Mutations in a minibinder against a Rieske domain-containing protein

The target is a Rieske domain-containing protein.

Target sequence: MKKIVVVLLMGMFIISCSSSDDNNNNNPYLLDPLVSLNLNLNLPEYNALKFPGSSIFITQQGVKGIVIYNVNNEIYTASELSDPNHTPSDCSSMSITGIIATCPCPDDDHEYDIVTGKHRTDETLYPIQQYRIERNGDNIFVSN

Starting binder sequence: DEQRRLYYREPDRILRIIVRWASRMSRENALGHLEYNIEDGEEYGAPREYLEKLRELYRRVRRRQ

All structures and outcomes below come from computation, and none has been measured in an experiment.

1. The first candidate binder has tryptophan in place of Arg24 and glutamine in place of Asn37. The arginine rests on target Phe57 and hydrogen-bonds to the backbone of target Ile96; the asparagine hydrogen-bonds to target Asn47. Our model suggests that the mutations severely hinder recognition of the target. No reliable binding pose emerges, perhaps because both bonds depend on the original side chains. The starting design remains the parent, the best design so far.

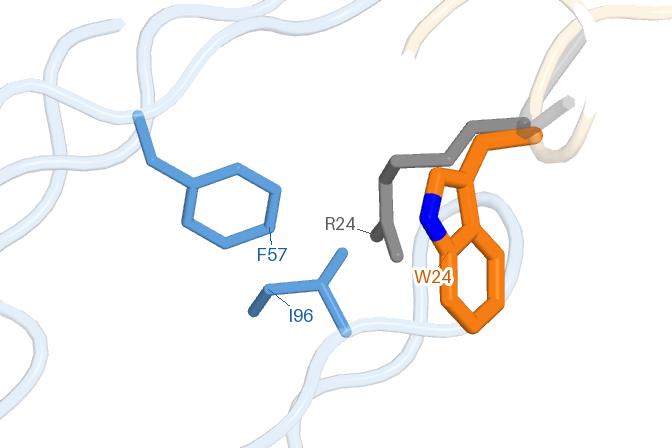
Tryptophan (orange) in place of binder Arg24 (gray), overlaid on the parent's pose, with target Phe57 and Ile96 in blue. Dashes in these pictures mark polar contacts in a single prediction; the description keeps to bonds found in a majority of the models.

2. This candidate has phenylalanine in place of Ile18, isoleucine in place of Arg24 and tryptophan in place of Gly32. The original residues respectively touch target Pro44, engage target Phe57 and Ile96, and graze target Phe51. Relative to the parent, the combination is likely very detrimental to binding. The binder cannot be placed with confidence, and the two added aromatics may crowd the interface.

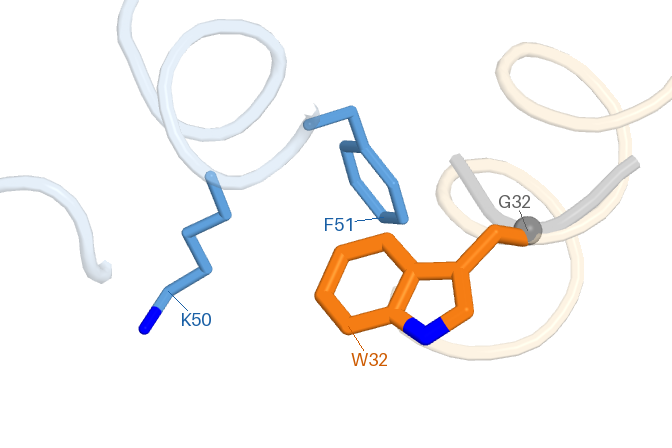
Tryptophan in place of binder Gly32, overlaid on the parent's pose, with target Lys50 and Phe51.

3. Isoleucine in place of Arg24 returns, with isoleucine in place of Tyr7 and tryptophan in place of Tyr8. In the binder's N-terminal loop, Tyr7 covers target Leu43, Pro44 and Glu45, hydrogen-bonding to the last, while Tyr8 brushes target Pro44. Due to these mutations, the predicted interaction is greatly undermined. The pose is uncertain; losing the arginine, as in both earlier candidates, is one possible cause.

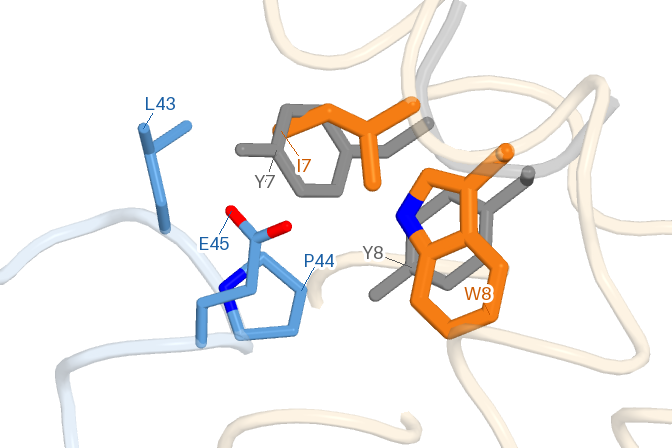
Isoleucine and tryptophan in place of binder Tyr7 and Tyr8, with target Leu43, Pro44 and Glu45.

4. Tyrosine in place of Arg4 accompanies phenylalanine in place of Tyr36. Binder Arg4 touches target Leu43, and binder Tyr36, on helix 2, hydrogen-bonds to target Asn42 while lying against target Asn47 and Lys50. Computationally, this candidate binds far less favorably than the parent. No dependable complex results. Phenylalanine keeps the ring, so the missing hydroxyl or the loop mutation may be responsible.

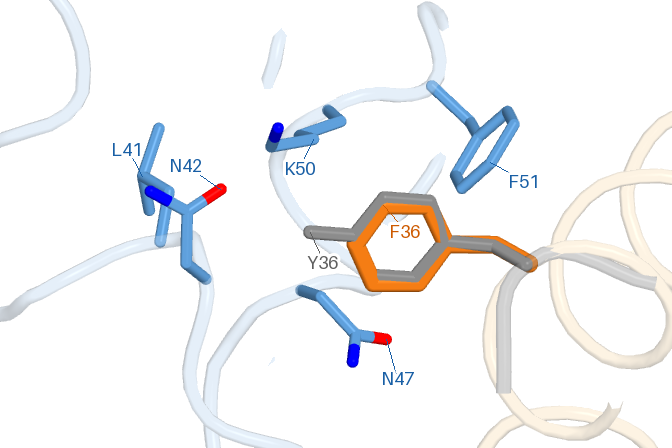
Phenylalanine in place of binder Tyr36, with target Asn42, Asn47 and Lys50.

5. Tyrosine in place of Arg4 is now paired with serine in place of Tyr7, replacing loop residues that together cover target Leu43 through Glu45. Incorporating both is predicted to reduce affinity. The pose is too uncertain to show which mutation matters.

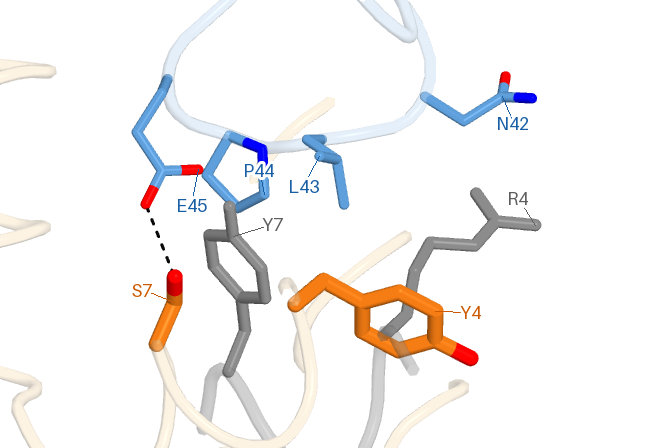
Tyrosine and serine in place of binder Arg4 and Tyr7, with target Asn42 through Glu45.

6. The candidate has valine in place of Ile18, histidine in place of Trp21 and alanine in place of Leu34. On helix 1, the isoleucine touches target Pro44, and the tryptophan spans target Ala48, Ile56 and Phe57 while hydrogen-bonding to the backbone of target Glu45. The leucine has no lasting target contact. Our model suggests that the set enhances recognition of the target, and it becomes the parent. Binder His21 retains only target Ala48 and Ile56, Val18 merely grazes target Pro44, and Arg24 loses its bond to target Ile96. These reduced contacts do not explain the gain.

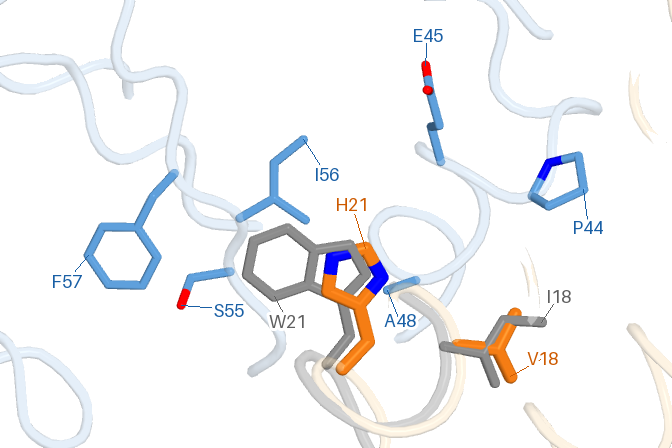
Histidine and valine in place of binder Trp21 and Ile18, with target Pro44, Glu45, Ala48, Ile56 and Phe57.

7. The mutations are tyrosine in place of His21, aspartate in place of Asn29 and tyrosine in place of His33. Binder His21 touches target Ala48 and Ile56. Asn29 meets target Phe51 and hydrogen-bonds to the backbone of target Pro52, while His33 contacts target Asn47, Ala48 and Phe51, hydrogen-bonding to the first. The set is likely highly detrimental to binding relative to the parent. Binder Tyr21 adds packing and a backbone bond with target Phe57, but positions 29, 33 and 36 lose their hydrogen bonds. These helix 2 losses probably outweigh the addition.

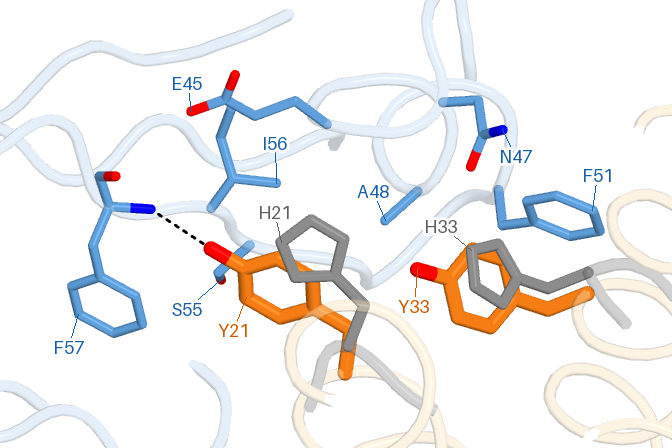
Tyrosines in place of binder His21 and His33, with target Asn47, Ala48, Phe51, Ile56 and Phe57.

8. This candidate carries arginine in place of Tyr7, tyrosine in place of Met25 and phenylalanine in place of Asn37. The originals respectively contact target Leu43 and Pro44, contact target Ala48 and Phe51, and hydrogen-bond to target Asn47. Due to the mutations, the modelled interaction is undermined. Binder Arg7 and Tyr25 bond to the target backbone at Asn42 and Ser55, respectively, and Phe37 lies against target Pro44 and Asn47. However, the bond from position 37 disappears and binder Ile14 leaves target Pro44, suggesting a shift to a poorer fit.

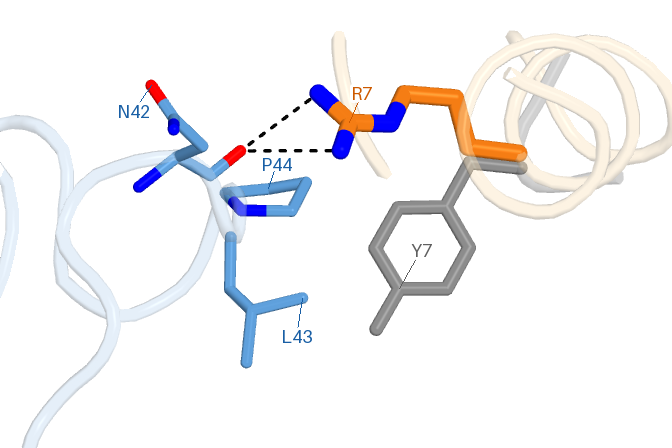
Arginine in place of binder Tyr7, with the parent overlaid on the new pose beside target Asn42, Leu43 and Pro44.

9. Glutamine in place of Arg13 joins aspartate in place of Asn29. The arginine forms a salt bridge with target Glu45, and the asparagine engages target Phe51 and Pro52. Computationally, the candidate binds much less favorably than the parent. Its pose is unresolved, but chemistry suggests two costs: glutamine lacks the positive charge, and aspartate cannot donate a hydrogen bond to a backbone carbonyl.

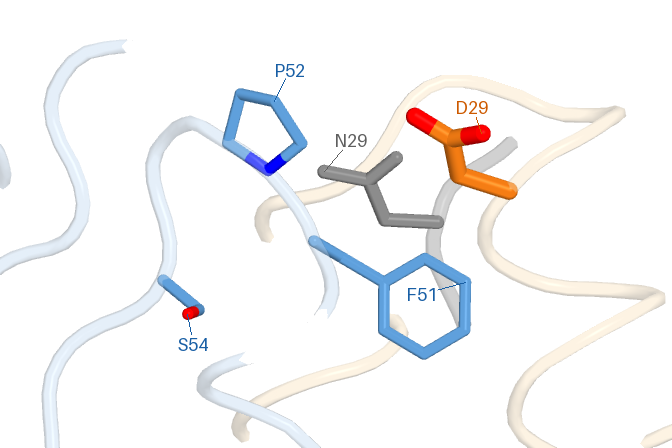
Aspartate in place of binder Asn29, with target Phe51, Pro52 and Ser54.

10. Phenylalanine in place of Arg24, which rests on target Phe57, is combined with histidine in place of Asp40, which skims target Asn42. Incorporating the pair is expected to reduce affinity sharply. No convincing pose is found. An aromatic ring may be a poor substitute for the flexible, charged arginine, although the histidine could also contribute.

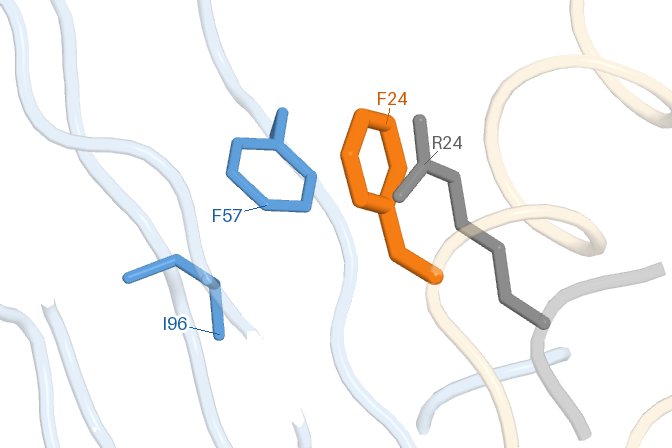
Phenylalanine in place of binder Arg24, with target Phe57 and Ile96.

11. Helix 1 receives asparagine in place of Ile14 and leucine in place of Ile17, residues that lie against target Pro44 and Glu45, respectively. Our model suggests that these mutations strongly hinder recognition. The binder has no trustworthy placement, possibly because a polar amide suits the nonpolar proline ring less well than isoleucine does.

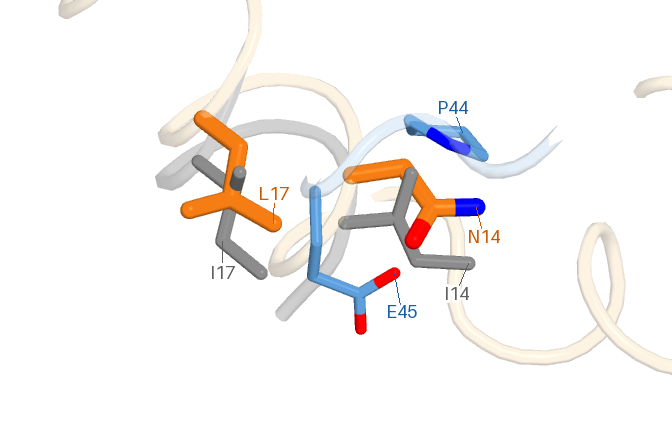
Asparagine and leucine in place of binder Ile14 and Ile17, with target Pro44 and Glu45.

12. The candidate has methionine in place of both Tyr7 and Ile14. Each original touches target Pro44, and the tyrosine also reaches target Leu43. Relative to the parent, the pair is likely very detrimental to binding. Both methionines preserve these contacts, and binder Ile17 gains one with target Pro44, so the contacts leave the decline unexplained.

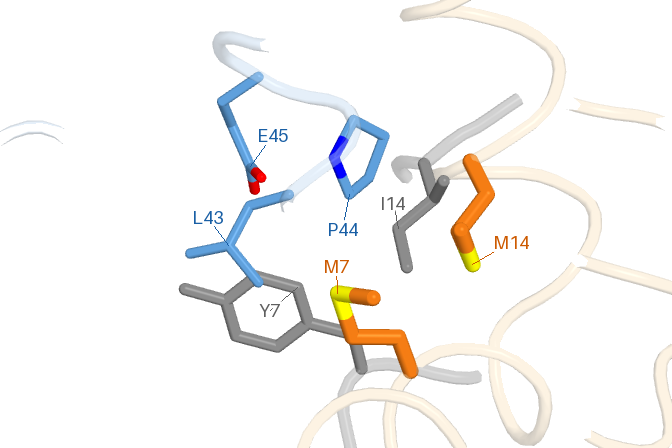
Methionines in place of binder Tyr7 and Ile14, with target Leu43, Pro44 and Glu45.

13. Helix 2 receives serine in place of Tyr36 and glutamate in place of Asp40. The tyrosine engages target Asn42, Asn47 and Lys50, whereas the aspartate only brushes target Asn42. Due to these mutations, the predicted interaction is severely undermined. Binder Ser36 hydrogen-bonds to target Asn47 and Glu40 reaches target Asn42, but the ring's packing is gone, and binder His21 and Arg24 release target Ile56 and Phe57. The tyrosine may help seat the whole binder.

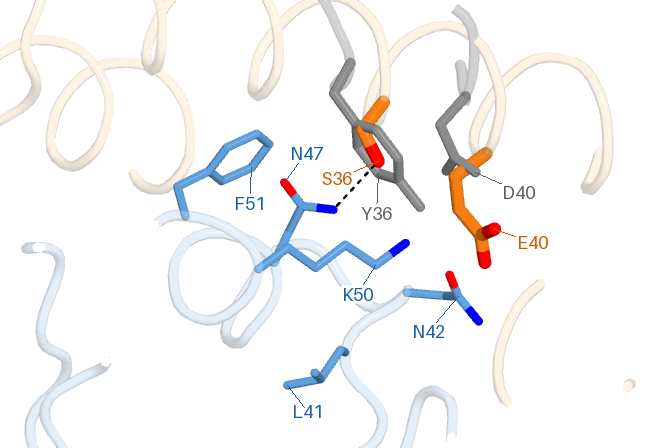
Serine and glutamate in place of binder Tyr36 and Asp40, with target Asn42, Asn47 and Lys50.

14. Serine in place of Tyr7, which covers target Leu43 and Pro44, is paired with leucine in place of Asp40, which grazes target Asn42. Computationally, this candidate binds more favorably than the parent and replaces it. Binder Ser7 hydrogen-bonds to target Glu45, and both new residues contact target Pro44. Binder Gln3 gains a bond to target Asn40, while Tyr36 loses its bond to target Asn42. Nonpolar packing of leucine against proline plausibly helps, particularly as the serine also appeared in the less favorable candidate 5, but neither mutation is tested alone.

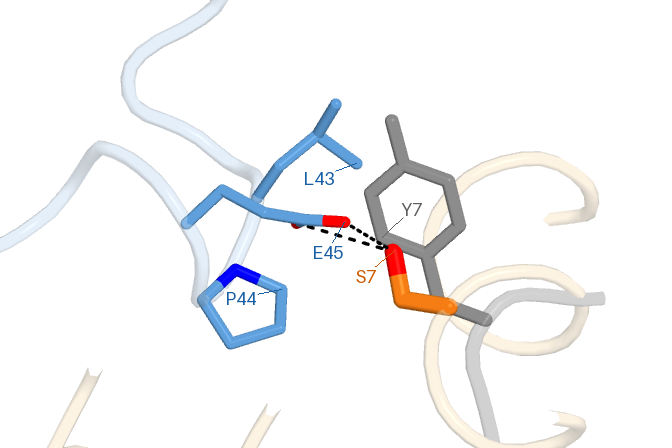
Serine in place of binder Tyr7, with target Leu43, Pro44 and Glu45.

15. The mutations are arginine in place of Ser7, tryptophan in place of His33 and arginine in place of Tyr36. In this parent, the three residues hydrogen-bond to target Glu45, Asn47 and Lys50, respectively. Incorporating the set is predicted to reduce affinity greatly. The complex is poorly defined; tryptophan may be too bulky, and binder Arg36 could repel target Lys50.

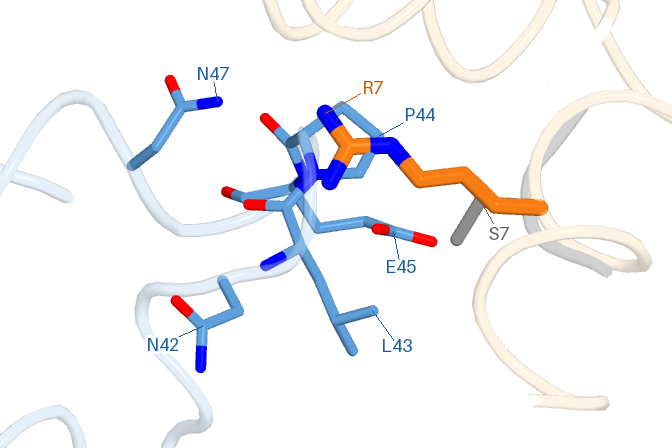
Arginine in place of binder Ser7, overlaid on the parent's pose, with target Asn42 through Glu45.

16. Tyrosine in place of Met25 accompanies glutamine in place of Asn37. The methionine sits against target Ala48 and Phe51, and the asparagine bonds to target Asn47. Our model suggests that the pair greatly hinders recognition. No reliable pose emerges. Each mutation has appeared in another unfavorable candidate, so either larger side chain may fit poorly.

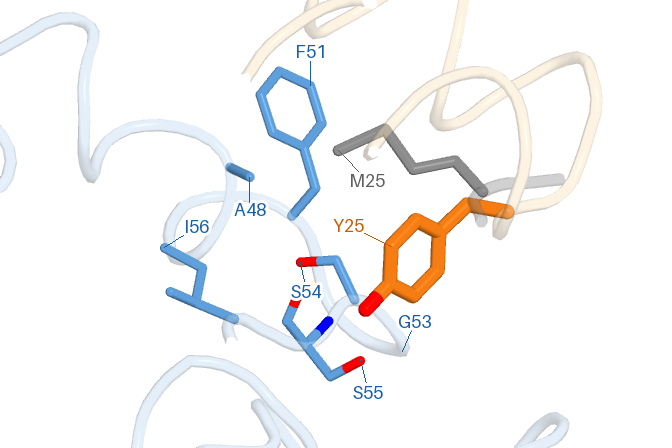
Tyrosine in place of binder Met25, overlaid on the parent's pose, with target Ala48, Phe51 and Gly53 through Ile56.

17. This candidate has serine in place of Arg4, which now hydrogen-bonds to the backbone and side chain of target Asn42, and glutamine in place of His21, which touches target Ala48 and Ile56. The pair is likely detrimental to binding relative to the parent. Binder Gln21 bonds to the backbone of target Glu45 but gives up target Ile56. Binder Ser4 makes only glancing contact, and Ser7 loses its hydrogen bond. A looser loop or reduced hydrophobic packing could explain the decline.

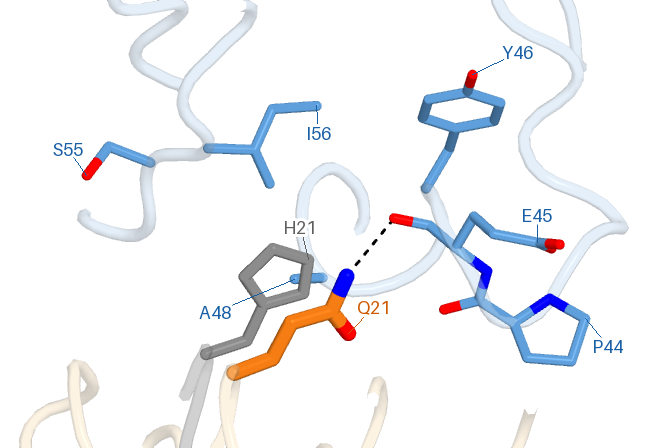
Glutamine in place of binder His21, with target Glu45, Ala48 and Ile56.

18. The candidate carries phenylalanine in place of His21, lysine in place of His33 and glutamate in place of Leu40. The histidines together cover target Asn47, Ala48, Phe51 and Ile56, and the leucine meets target Pro44. Due to these mutations, the computed interaction is heavily undermined. The pose is uncertain, but placing two charges against largely nonpolar surfaces may be costly.

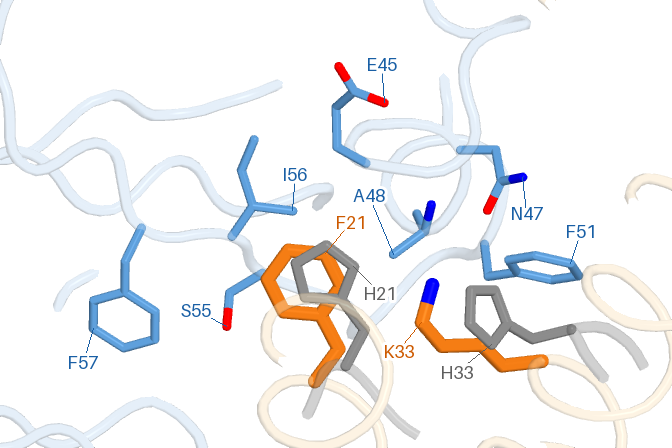
Phenylalanine and lysine in place of binder His21 and His33, with target Asn47, Ala48, Phe51 and Ile56.

19. Aspartate in place of Ser7 joins glutamate in place of Arg20. The serine touches target Pro44 and bonds to target Glu45; the arginine has no persistent target contact. Computationally, this candidate binds more favorably than the parent, and both mutations are kept. Neither new residue steadily touches the target. Instead, binder Leu6 settles on target Leu43 and Pro44, and Arg24 bonds to the backbone of target Ser55, while binder Gln3, Arg4 and Tyr8 lose contacts. The benefit may be indirect, arising partly from a rearranged loop.

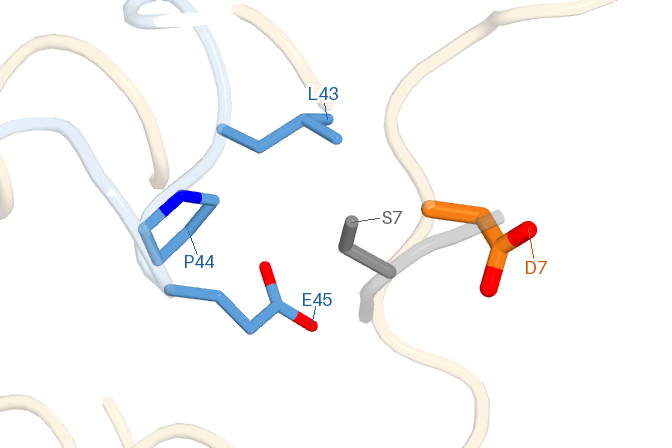
Aspartate in place of binder Ser7, with target Leu43, Pro44 and Glu45.

Candidate 19 is the best design overall, with a confidently modelled interface and far better predicted binding than the starting design. It differs from the start at Asp7, Val18, Glu20, His21, Ala34 and Leu40.

Final binder sequence: DEQRRLDYREPDRILRIVVEHASRMSRENALGHAEYNIELGEEYGAPREYLEKLRELYRRVRRRQ

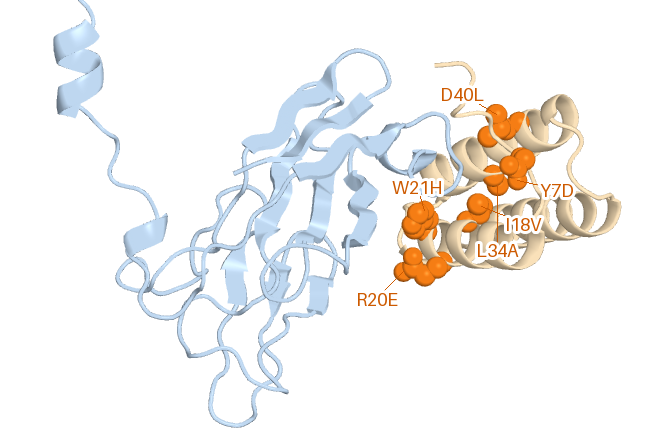
The final complex, with the target pale blue, the binder pale orange and side chains that differ from the start as orange spheres.

The predictions favor a binder that covers the target's nonpolar residues with moderately sized side chains. Aliphatic Leu6, Ile14 and Leu40 surround target Pro44, His21 spans target Ala48 and Ile56, and flexible Met25 meets target Ala48 and Phe51. Binder Ile17 lies along target Glu45, and the ring of Tyr36 rests on target Asn47 and Lys50.

They also favor specific polar partners. Binder Arg13 supplies a positive charge for target Glu45, and Arg24 reaches target Ser55 and Phe57. Binder Asn29 donates a hydrogen bond to the backbone of target Pro52, while His33 and Asn37 both bond to target Asn47. Binder position 7 needs no steady target contact.

The predictions disfavor combinations that put hydrophobic residues at binder position 24, larger aromatics at 21, 25, 32, 33 or 37, or acidic residues at 29 or 40, as well as those that replace Ile14 or Tyr36. Because every candidate carries several mutations, these preferences for individual positions remain inferences.